An isoleucine on one of the target's helices sits at the centre of this site, a hydrophobic side chain with lysines and acidic residues close by. The target is a bacterial polymerase beta nucleotidyltransferase domain-containing protein, and the binder is a nanobody (VHH) of 121 residues. All structures and binding outcomes here are computer predictions, not measurements.

Target sequence: MKKVKNYEIYNLVKQIVRIIRRYIPDKNYKIYLYGSWMKGNALPNSDIDIAIYGQTEVDALIMIKIKDEIENLPTLRSIDLIDLNLVSENFKVSILQKGEKVDG

Starting binder: EVQLVESGGRLVRTGGSLRLSCAASGRVDSVIAMGWFRQAPGKEREVVAAIDMRTGDTWHADFVKGRFTISRDNAKNTVYLQMNSLKPEDTAVYYCAALEASRYSPSRFYWGQGTQVTVSS

Modelled complex:
């Protein structure tokens, strides 16, 4: 994760990735970090924005379980997780072009 | 933009039954899944059951299988949790949650305020 400089954030993103992979072990589902952390303007308390993208949308029941585990992480930060198969084409392309692939 | 209101939590005896309701309002057409979660004092919140609002498929945690059933009404804006054979360890605040699909921003995960279920010995 060469664009993520803050050690605390790096470790938190790794924890998020580990949670996701327990439910989605298929590495063809790529995981991205986007938002203010990728623009270089993140504040120490900035939210963490994560996207997942594979050939088909993630099962909605699996997404609920993943989001619940992420919510239980010991952090005060907001952590958002989205499936790029469920967002607009323009938003998806923006994340794929400007985000950092952090796994897959 | 999605509001969730739980109801139905109360005190019941061991072995009793209870039905929780969660009414969704606002942009309910964009909600793709709903679920029930619970948090007991001193414990982490855990998912109890979930329903895919597009297909009707359901999932239940192993610790409630055979005792709890998630369902929805025909209008698809209310979900229920039927709780049978209740045990003291089921005592918790029960939360309804909804997963919204977003076109332009991060997906939203909405929570209700919670409803207290207390199971006495």
């Amino acid at each position: 994760m060469k664009k993520v400089k803050n050690y605390e954030i790096y470790n938190l993103v790794k924890q998020i990735v580990r949670i996701i992979r327990r439910y989605i072990p298929d590495k063809n589902y790529k995981i991205y970090l986007y938002g203010s952390w990728m623009k270089g303007n993140a504040l120490p308390n900035s939210d963490i924005d994560i996207a997942i993208y594979g050939q088909t949308e993630v099962d909605a029941l699996i997404m609920i379980k993943i989001k619940d585990e992420i919510e239980n992480l010991p952090t005060l930060r907001s952590i958002d997780l989205i499936d790029l198969n469920l967002v607009s084409e323009n938003f998806k392309v923006s994340i794929l072009q400007k985000g950092e692939k952090v796994d897959g | 933009e999605v509001q969730l209101v739980e109801s139905g939590g109360r005190l019941v005896r061991t072995g009793g039954s209870l039905r929780l309701s969660c009414a969704a309002s606002g942009r309910v057409d964009s909600v793709i899944a709903m679920g029930w979660f619970r948090q007991a004092p001193g414990k982490e919140r855990e998912v109890v059951a979930a329903i895919d609002m597009r297909t009707g498929d359901t999932w239940h945690a192993d610790f409630v299988k055979g005792r709890f059933t998630i369902s929805r009404d025909n209008a698809k804006n209310t979900v229920y949790l039927q709780m049978n054979s209740l045990k003291p360890e089921d005592t918790a605040v029960y939360y309804c949650a909804a997963l919204e699909a977003s076109r332009y921003s991060p997906s939203r995960f909405y929570w209700g305020q919670g409803t207290q279920v207390t199971v006495s010995s």

Numbering is sequential along each chain and follows no antibody scheme. At the start, binder residues A33, F37, L99 and F109 surround that isoleucine, target I64. Binder R45 forms salt bridges with target D68 and E71, binder R54 pairs with target E57, and CDR3 reaches out to target D80 and S88. Each round makes one change to the reference, meaning the best design so far, and is judged against it.

Round 1 puts G to H at position 35 in the binder: likely a far poorer binder than the reference. This CDR1 glycine only grazes target I64, and the histidine variant cannot be placed on the target with confidence. The probable reason is that a ring has no room so near the helix. Glycine stays.

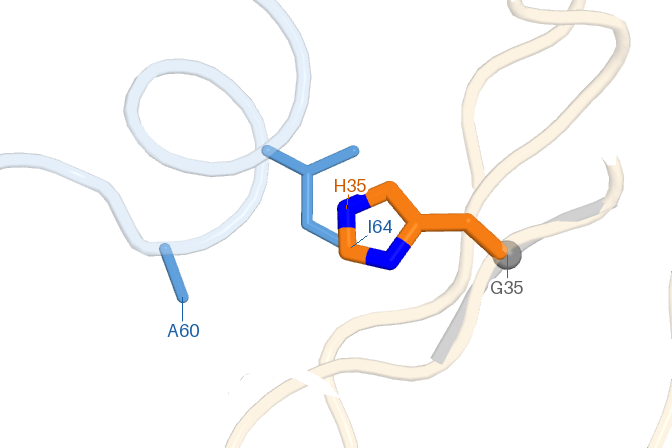
G to H at position 35, laid onto the reference pose, with the old residue in gray, the new side chain in orange and target A60 and I64 in blue. The close-ups each come from a single predicted structure, whose polar contacts are dashed; the text counts only contacts that most of the models share.

In round 2, per the model, S to G at position 102 probably leaves recognition of the target intact. Either residue at this CDR3 position only brushes target L86 and V87, so the serine hydroxyl seems to contribute little. The change is not kept.

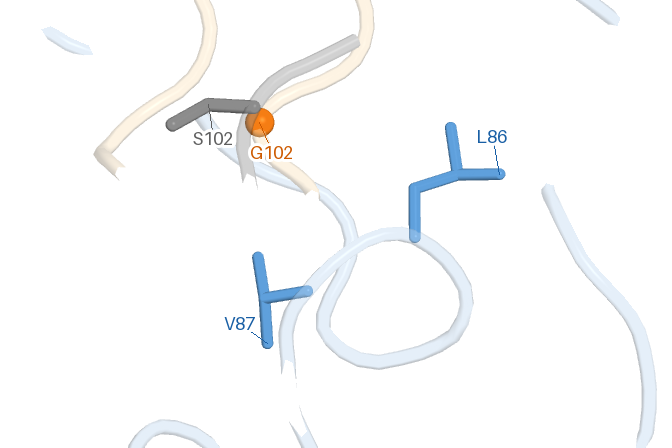
S to G at position 102, beside target L86 and V87.

Following W to Y at position 59 in round 3, the complex is predicted to be about equally stable. The CDR2 tryptophan rests against target K65, and tyrosine does the same. One aromatic ring apparently serves as well as the other alongside the lysine, and the reference stands.

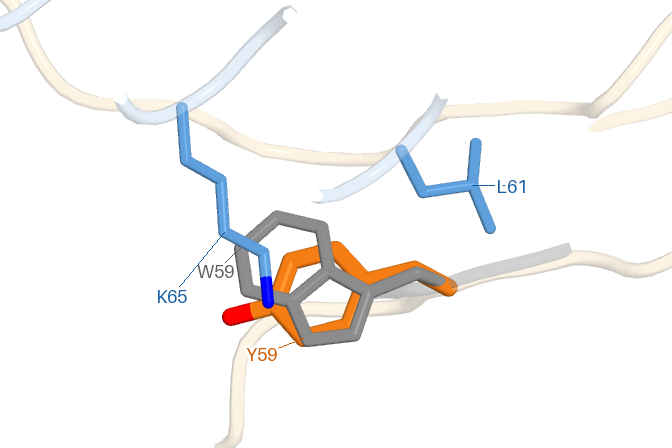
W to Y at position 59, with target L61 and K65.

Predicted affinity after L to N at position 99, in round 4, is reduced. The CDR3 leucine lies against target I64 and K67, whereas the asparagine variant yields no dependable bound structure. A polar amide is presumably a poor partner for the isoleucine and the hydrocarbon stem of the lysine. Leucine is retained.

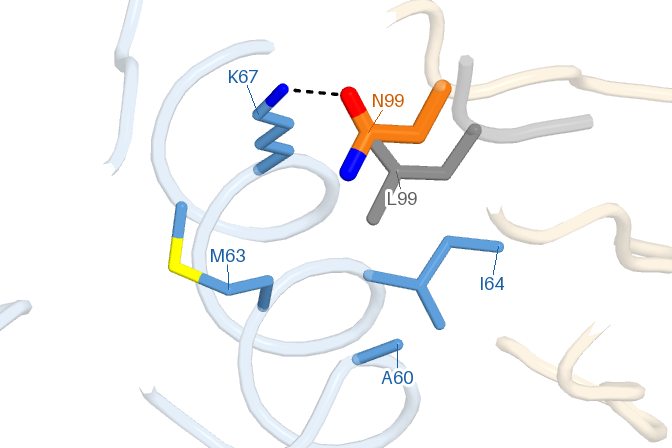
L to N at position 99, among target A60, M63, I64 and K67.

Under P to N at position 106 in round 5, the computed affinity hardly moves. Asparagine takes over the proline's contact with target D80, and elsewhere binder F109 comes to rest on target E71. The rigid proline ring does not seem essential to this part of CDR3, but the change offers no advantage and is dropped.

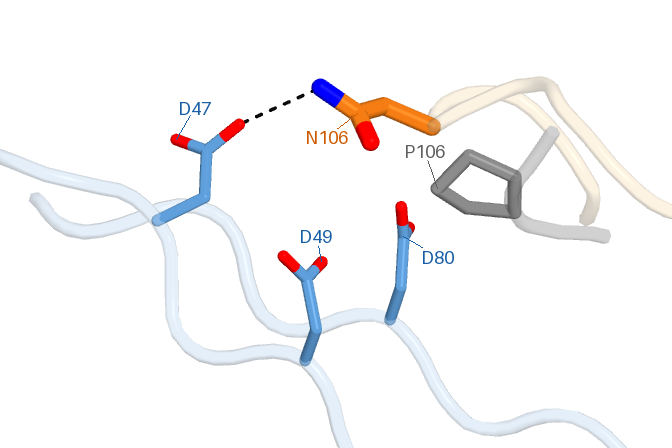
P to N at position 106, with the old binder laid onto the new pose near target D47, D49 and D80.

Round 6 brings T to N at position 58: likely on par with the reference. Both of these small polar side chains make only glancing contact with target L61, which suggests that this CDR2 position is peripheral. Threonine remains.

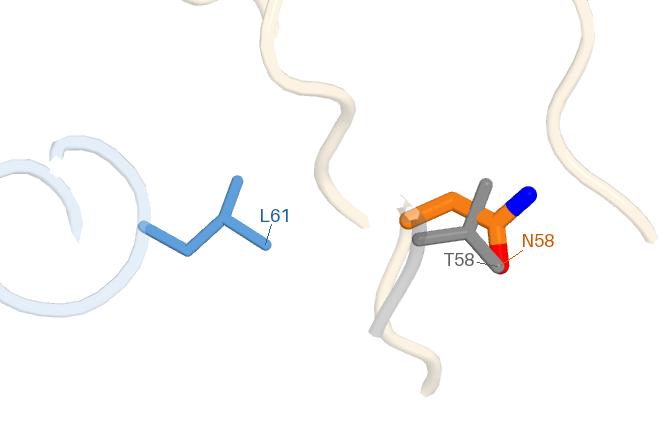
T to N at position 58, near target L61.

According to the model, S to T at position 105 in round 7 probably preserves recognition of the target. The CDR3 serine skims target I82 and F91, while threonine holds no consistent contact. Binder W111 gains a hydrogen bond to target E71 and binder P106 comes away from target D80, shifts that may be minor or may cancel. The reference is unchanged.

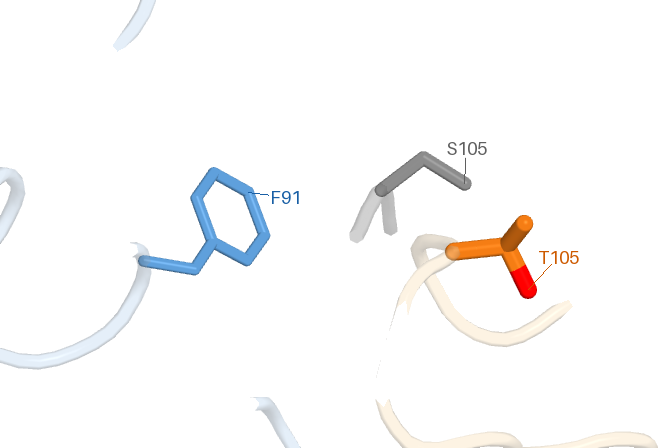
S to T at position 105, near target F91.

Following F to L at position 109 in round 8, the modelled complex is far more stable. Phenylalanine at this CDR3 position sits against target I64 and K67. Leucine keeps both contacts and adds target E71, which also accepts a hydrogen bond from binder W111. That bond appears without benefit in round 7, so the likelier explanation is that a smaller, branched side chain fits the helix better than a flat ring. This variant becomes the reference.

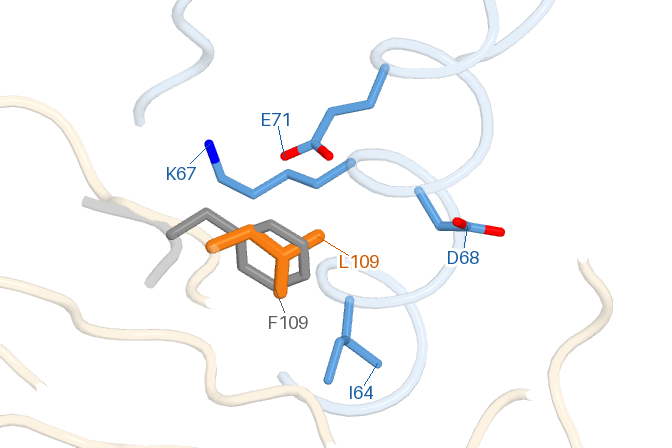
F to L at position 109, with target I64, K67, D68 and E71.

Expected affinity after D to N at position 57, in round 9, is essentially unchanged. This CDR2 residue has only a faint contact with target L61, as acid or as amide, so its charge appears to matter little. The binder keeps its aspartate.

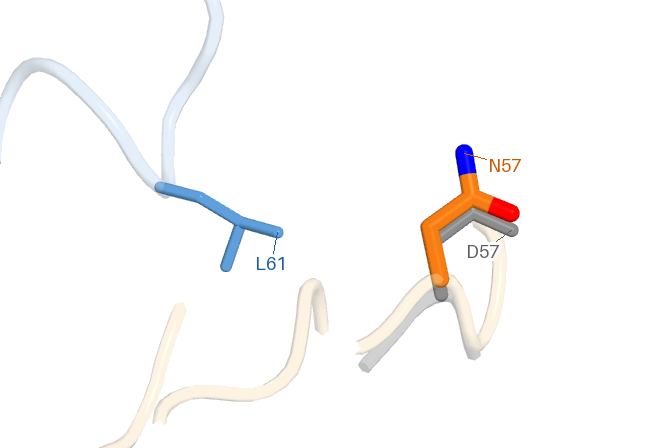
D to N at position 57, next to target L61.

Under S to N at position 107 in round 10, the predicted affinity stays about level. The CDR3 serine has a backbone hydrogen bond to target K67. Asparagine retains it, leans on the same lysine and adds a hydrogen bond to the backbone of target D83. The extra contacts bring no evident gain, perhaps because the amide must give up water to make them. The change is not carried forward.

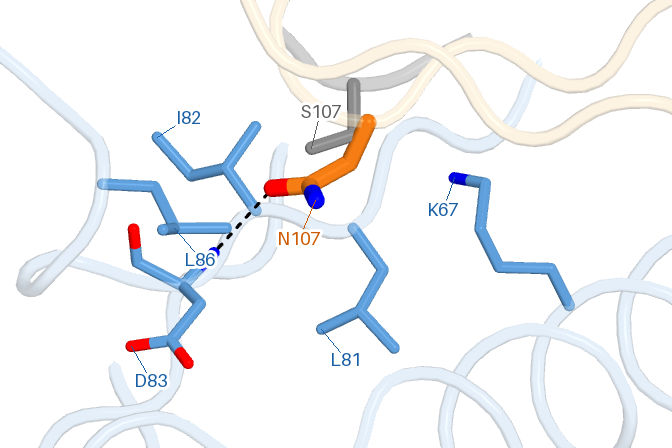
S to N at position 107, among target K67, L81, I82, D83 and L86.

Round 11 introduces A to W at position 33: likely a much poorer binder than the reference. The CDR1 alanine sits directly on target A60, and with tryptophan the model finds no convincing way to dock the binder. Two alanines in contact imply a close approach, which an indole probably blocks. Alanine stays.

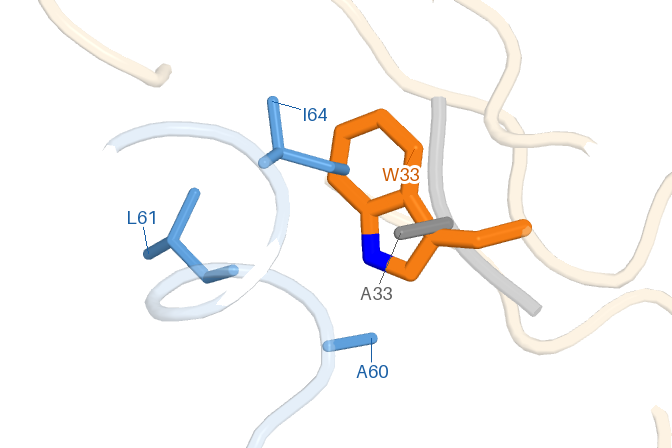
A to W at position 33, facing target A60, L61 and I64.

In round 12, per the model, W to E at position 59 probably enhances recognition of the target. Where tryptophan simply lies against target K65, glutamate forms a salt bridge with it. Since tyrosine makes no difference in round 3, the inference is that this lysine is better met by an opposite charge than by an aromatic surface. Binder E59 joins L109 in the new reference.

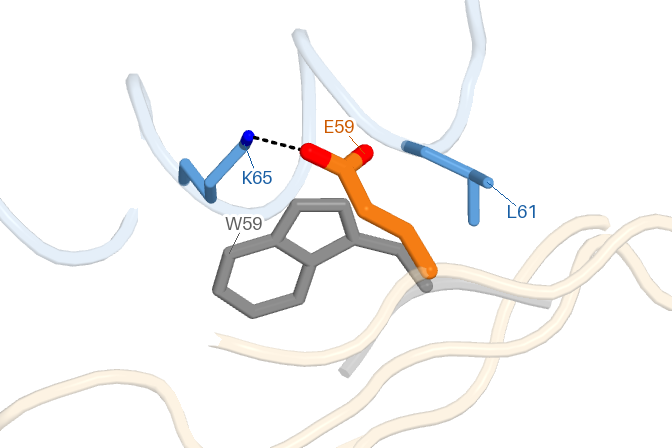
W to E at position 59, with target L61 and K65.

Following R to H at position 54 in round 13, the complex is predicted to be less stable. The CDR2 arginine forms a salt bridge with target E57, but histidine, shorter and mostly uncharged, finds no lasting partner. Binder L99 also loses target K67, while binder S107 gains a backbone hydrogen bond with target L81. The missing charge pair is the most plausible cause, and arginine is kept.

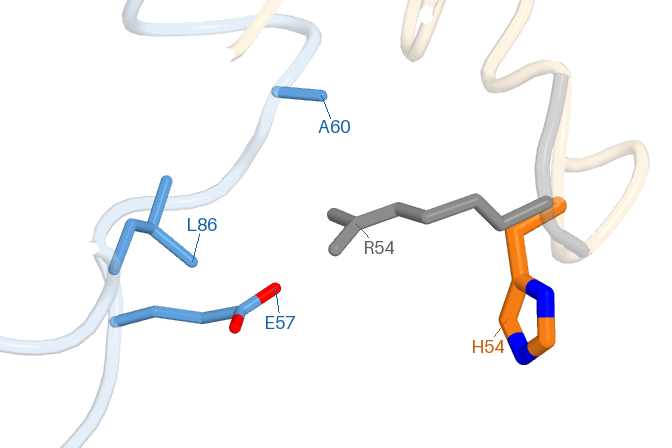
R to H at position 54, with target E57, A60 and L86.

Modelled affinity after S to R at position 105, in round 14, is about the same. Despite its length and charge, arginine only skims target I82 and F91, as serine does. Binder S107 again bonds to the backbone of target L81, and binder L99 again loses target K67. Those shifts carry no net cost here, which supports blaming the lost salt bridge in round 13. The reference stands.

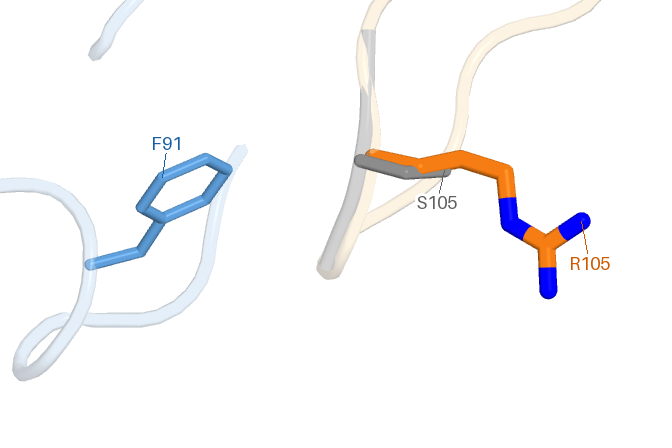
S to R at position 105, near target F91.

Under L to V at position 99 in round 15, the computed affinity moves downward. In the current reference, leucine spans target M63, I64 and K67, and the shorter valine misses M63. Other contacts rearrange too. Binder R103 loses its backbone hydrogen bond with target S88, binder Y104 leaves the same serine, and binder W111 comes off target D68. In exchange, R103 meets target V87 and binder L109 makes a backbone hydrogen bond to target E71. Read alongside round 4, this suggests that the position needs reach as well as hydrophobicity. Leucine stays.

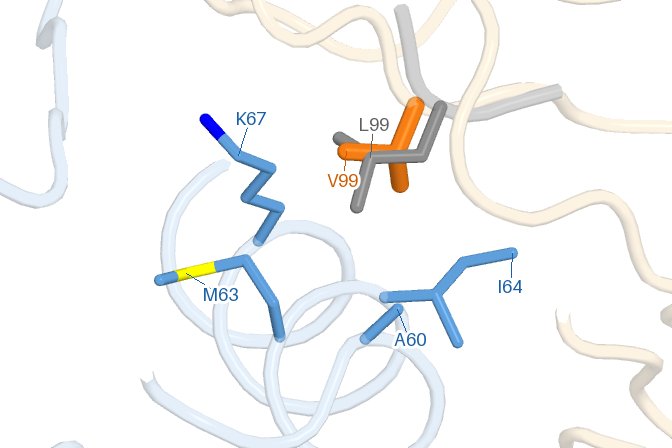
L to V at position 99, among target A60, M63, I64 and K67.

Round 16 makes the change A to F at position 97: likely a far weaker binder than the reference, by prediction. Alanine, at the base of CDR3, scarcely reaches target I64, and phenylalanine presses against it. However, binder A33, V47 and D52 lose their contacts with target A60, K65 and L61, respectively. The ring seems to act as a wedge, gaining a local contact while lifting the binder away from the helix. The change is discarded.

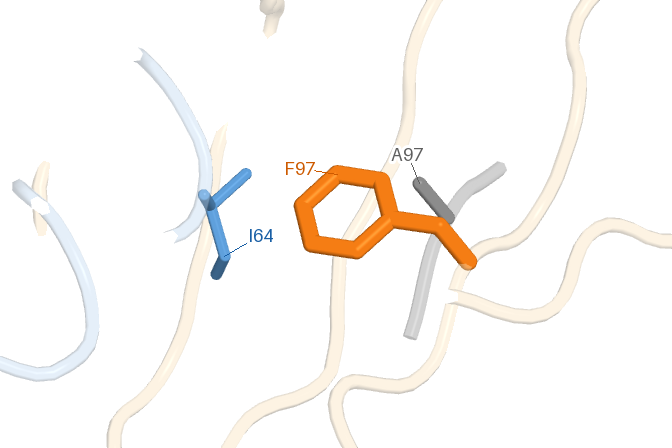
A to F at position 97, beside target I64.

In round 17, the model indicates that S to L at position 107 probably improves recognition of the target. In place of the serine's backbone hydrogen bond to target K67, leucine nestles against target M63 and L81 and makes a backbone-to-backbone hydrogen bond with L81. Serine can form that bond without an overall gain, as in round 14, and polar asparagine does not help in round 10. The benefit therefore probably comes from covering these two hydrophobic target side chains. This variant becomes the reference.

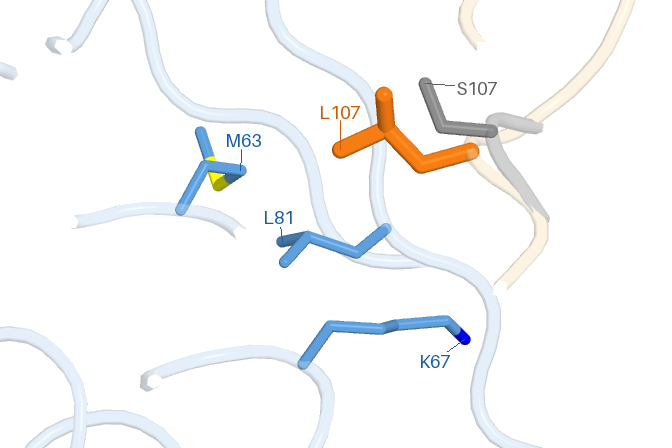
S to L at position 107, with target M63, K67 and L81.

Following D to L at position 52 in round 18, the modelled complex is less stable. The CDR2 aspartate touches target L61 and lies near the like charge of target D59. Leucine removes that apparent repulsion and contacts both target A60 and L61. Yet the salt bridge from binder R54 to target E57 disappears, as does the contact of binder L99 with target K67. The aspartate may help hold R54 in position, and it is retained.

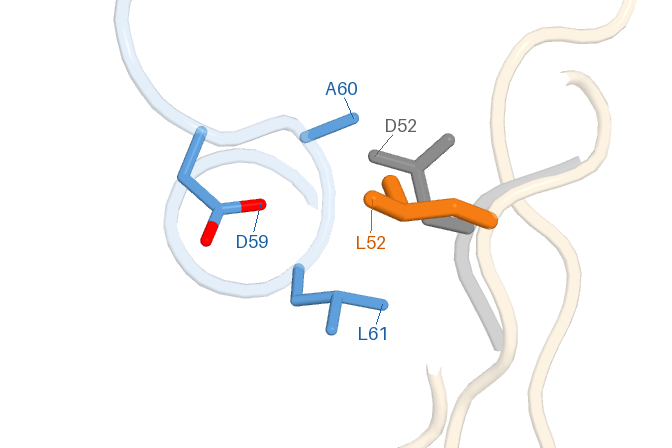
D to L at position 52, with target D59, A60 and L61.

The best design overall is the reference from round 17, which carries F to L at position 109, W to E at position 59 and S to L at position 107. It is predicted to bind far better than the start, and its interface is modelled with confidence.

Final binder: EVQLVESGGRLVRTGGSLRLSCAASGRVDSVIAMGWFRQAPGKEREVVAAIDMRTGDTEHADFVKGRFTISRDNAKNTVYLQMNSLKPEDTAVYYCAALEASRYSPLRLYWGQGTQVTVSS

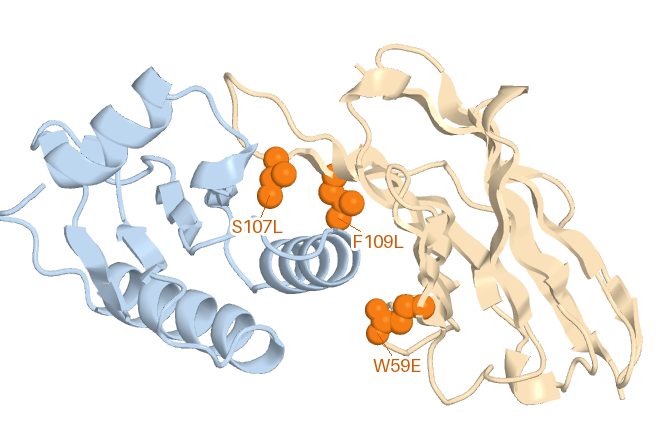
The whole final complex, with the target in pale blue, the binder in pale orange and the side chains that differ from the start as orange spheres.

For this target, the predictions favor a close aliphatic fit around I64 and its neighbours. Leucine is the best residue tried at each of three binder positions: 99, against target M63, I64 and K67; 109, along the helix from target I64 to E71; and 107, over target M63 and L81. Around that core they favor complementary charges, with binder E59 facing target K65 and binder R54 facing target E57. Aspartate is preferred to leucine at binder position 52, despite the acid nearby. Framework residues F37, R45, V47 and W111 also contact the helix, though no round varies them.

The predictions argue against large rings at binder positions 33, 35 and 97, where small residues appear to let the helix come close. They also disfavor a shorter or polar side chain at 99, phenylalanine at 109 and changes that break the R54 salt bridge. Binder positions 57, 58, 102, 105 and 106 tolerate the changes tried, but show no predicted gain from them.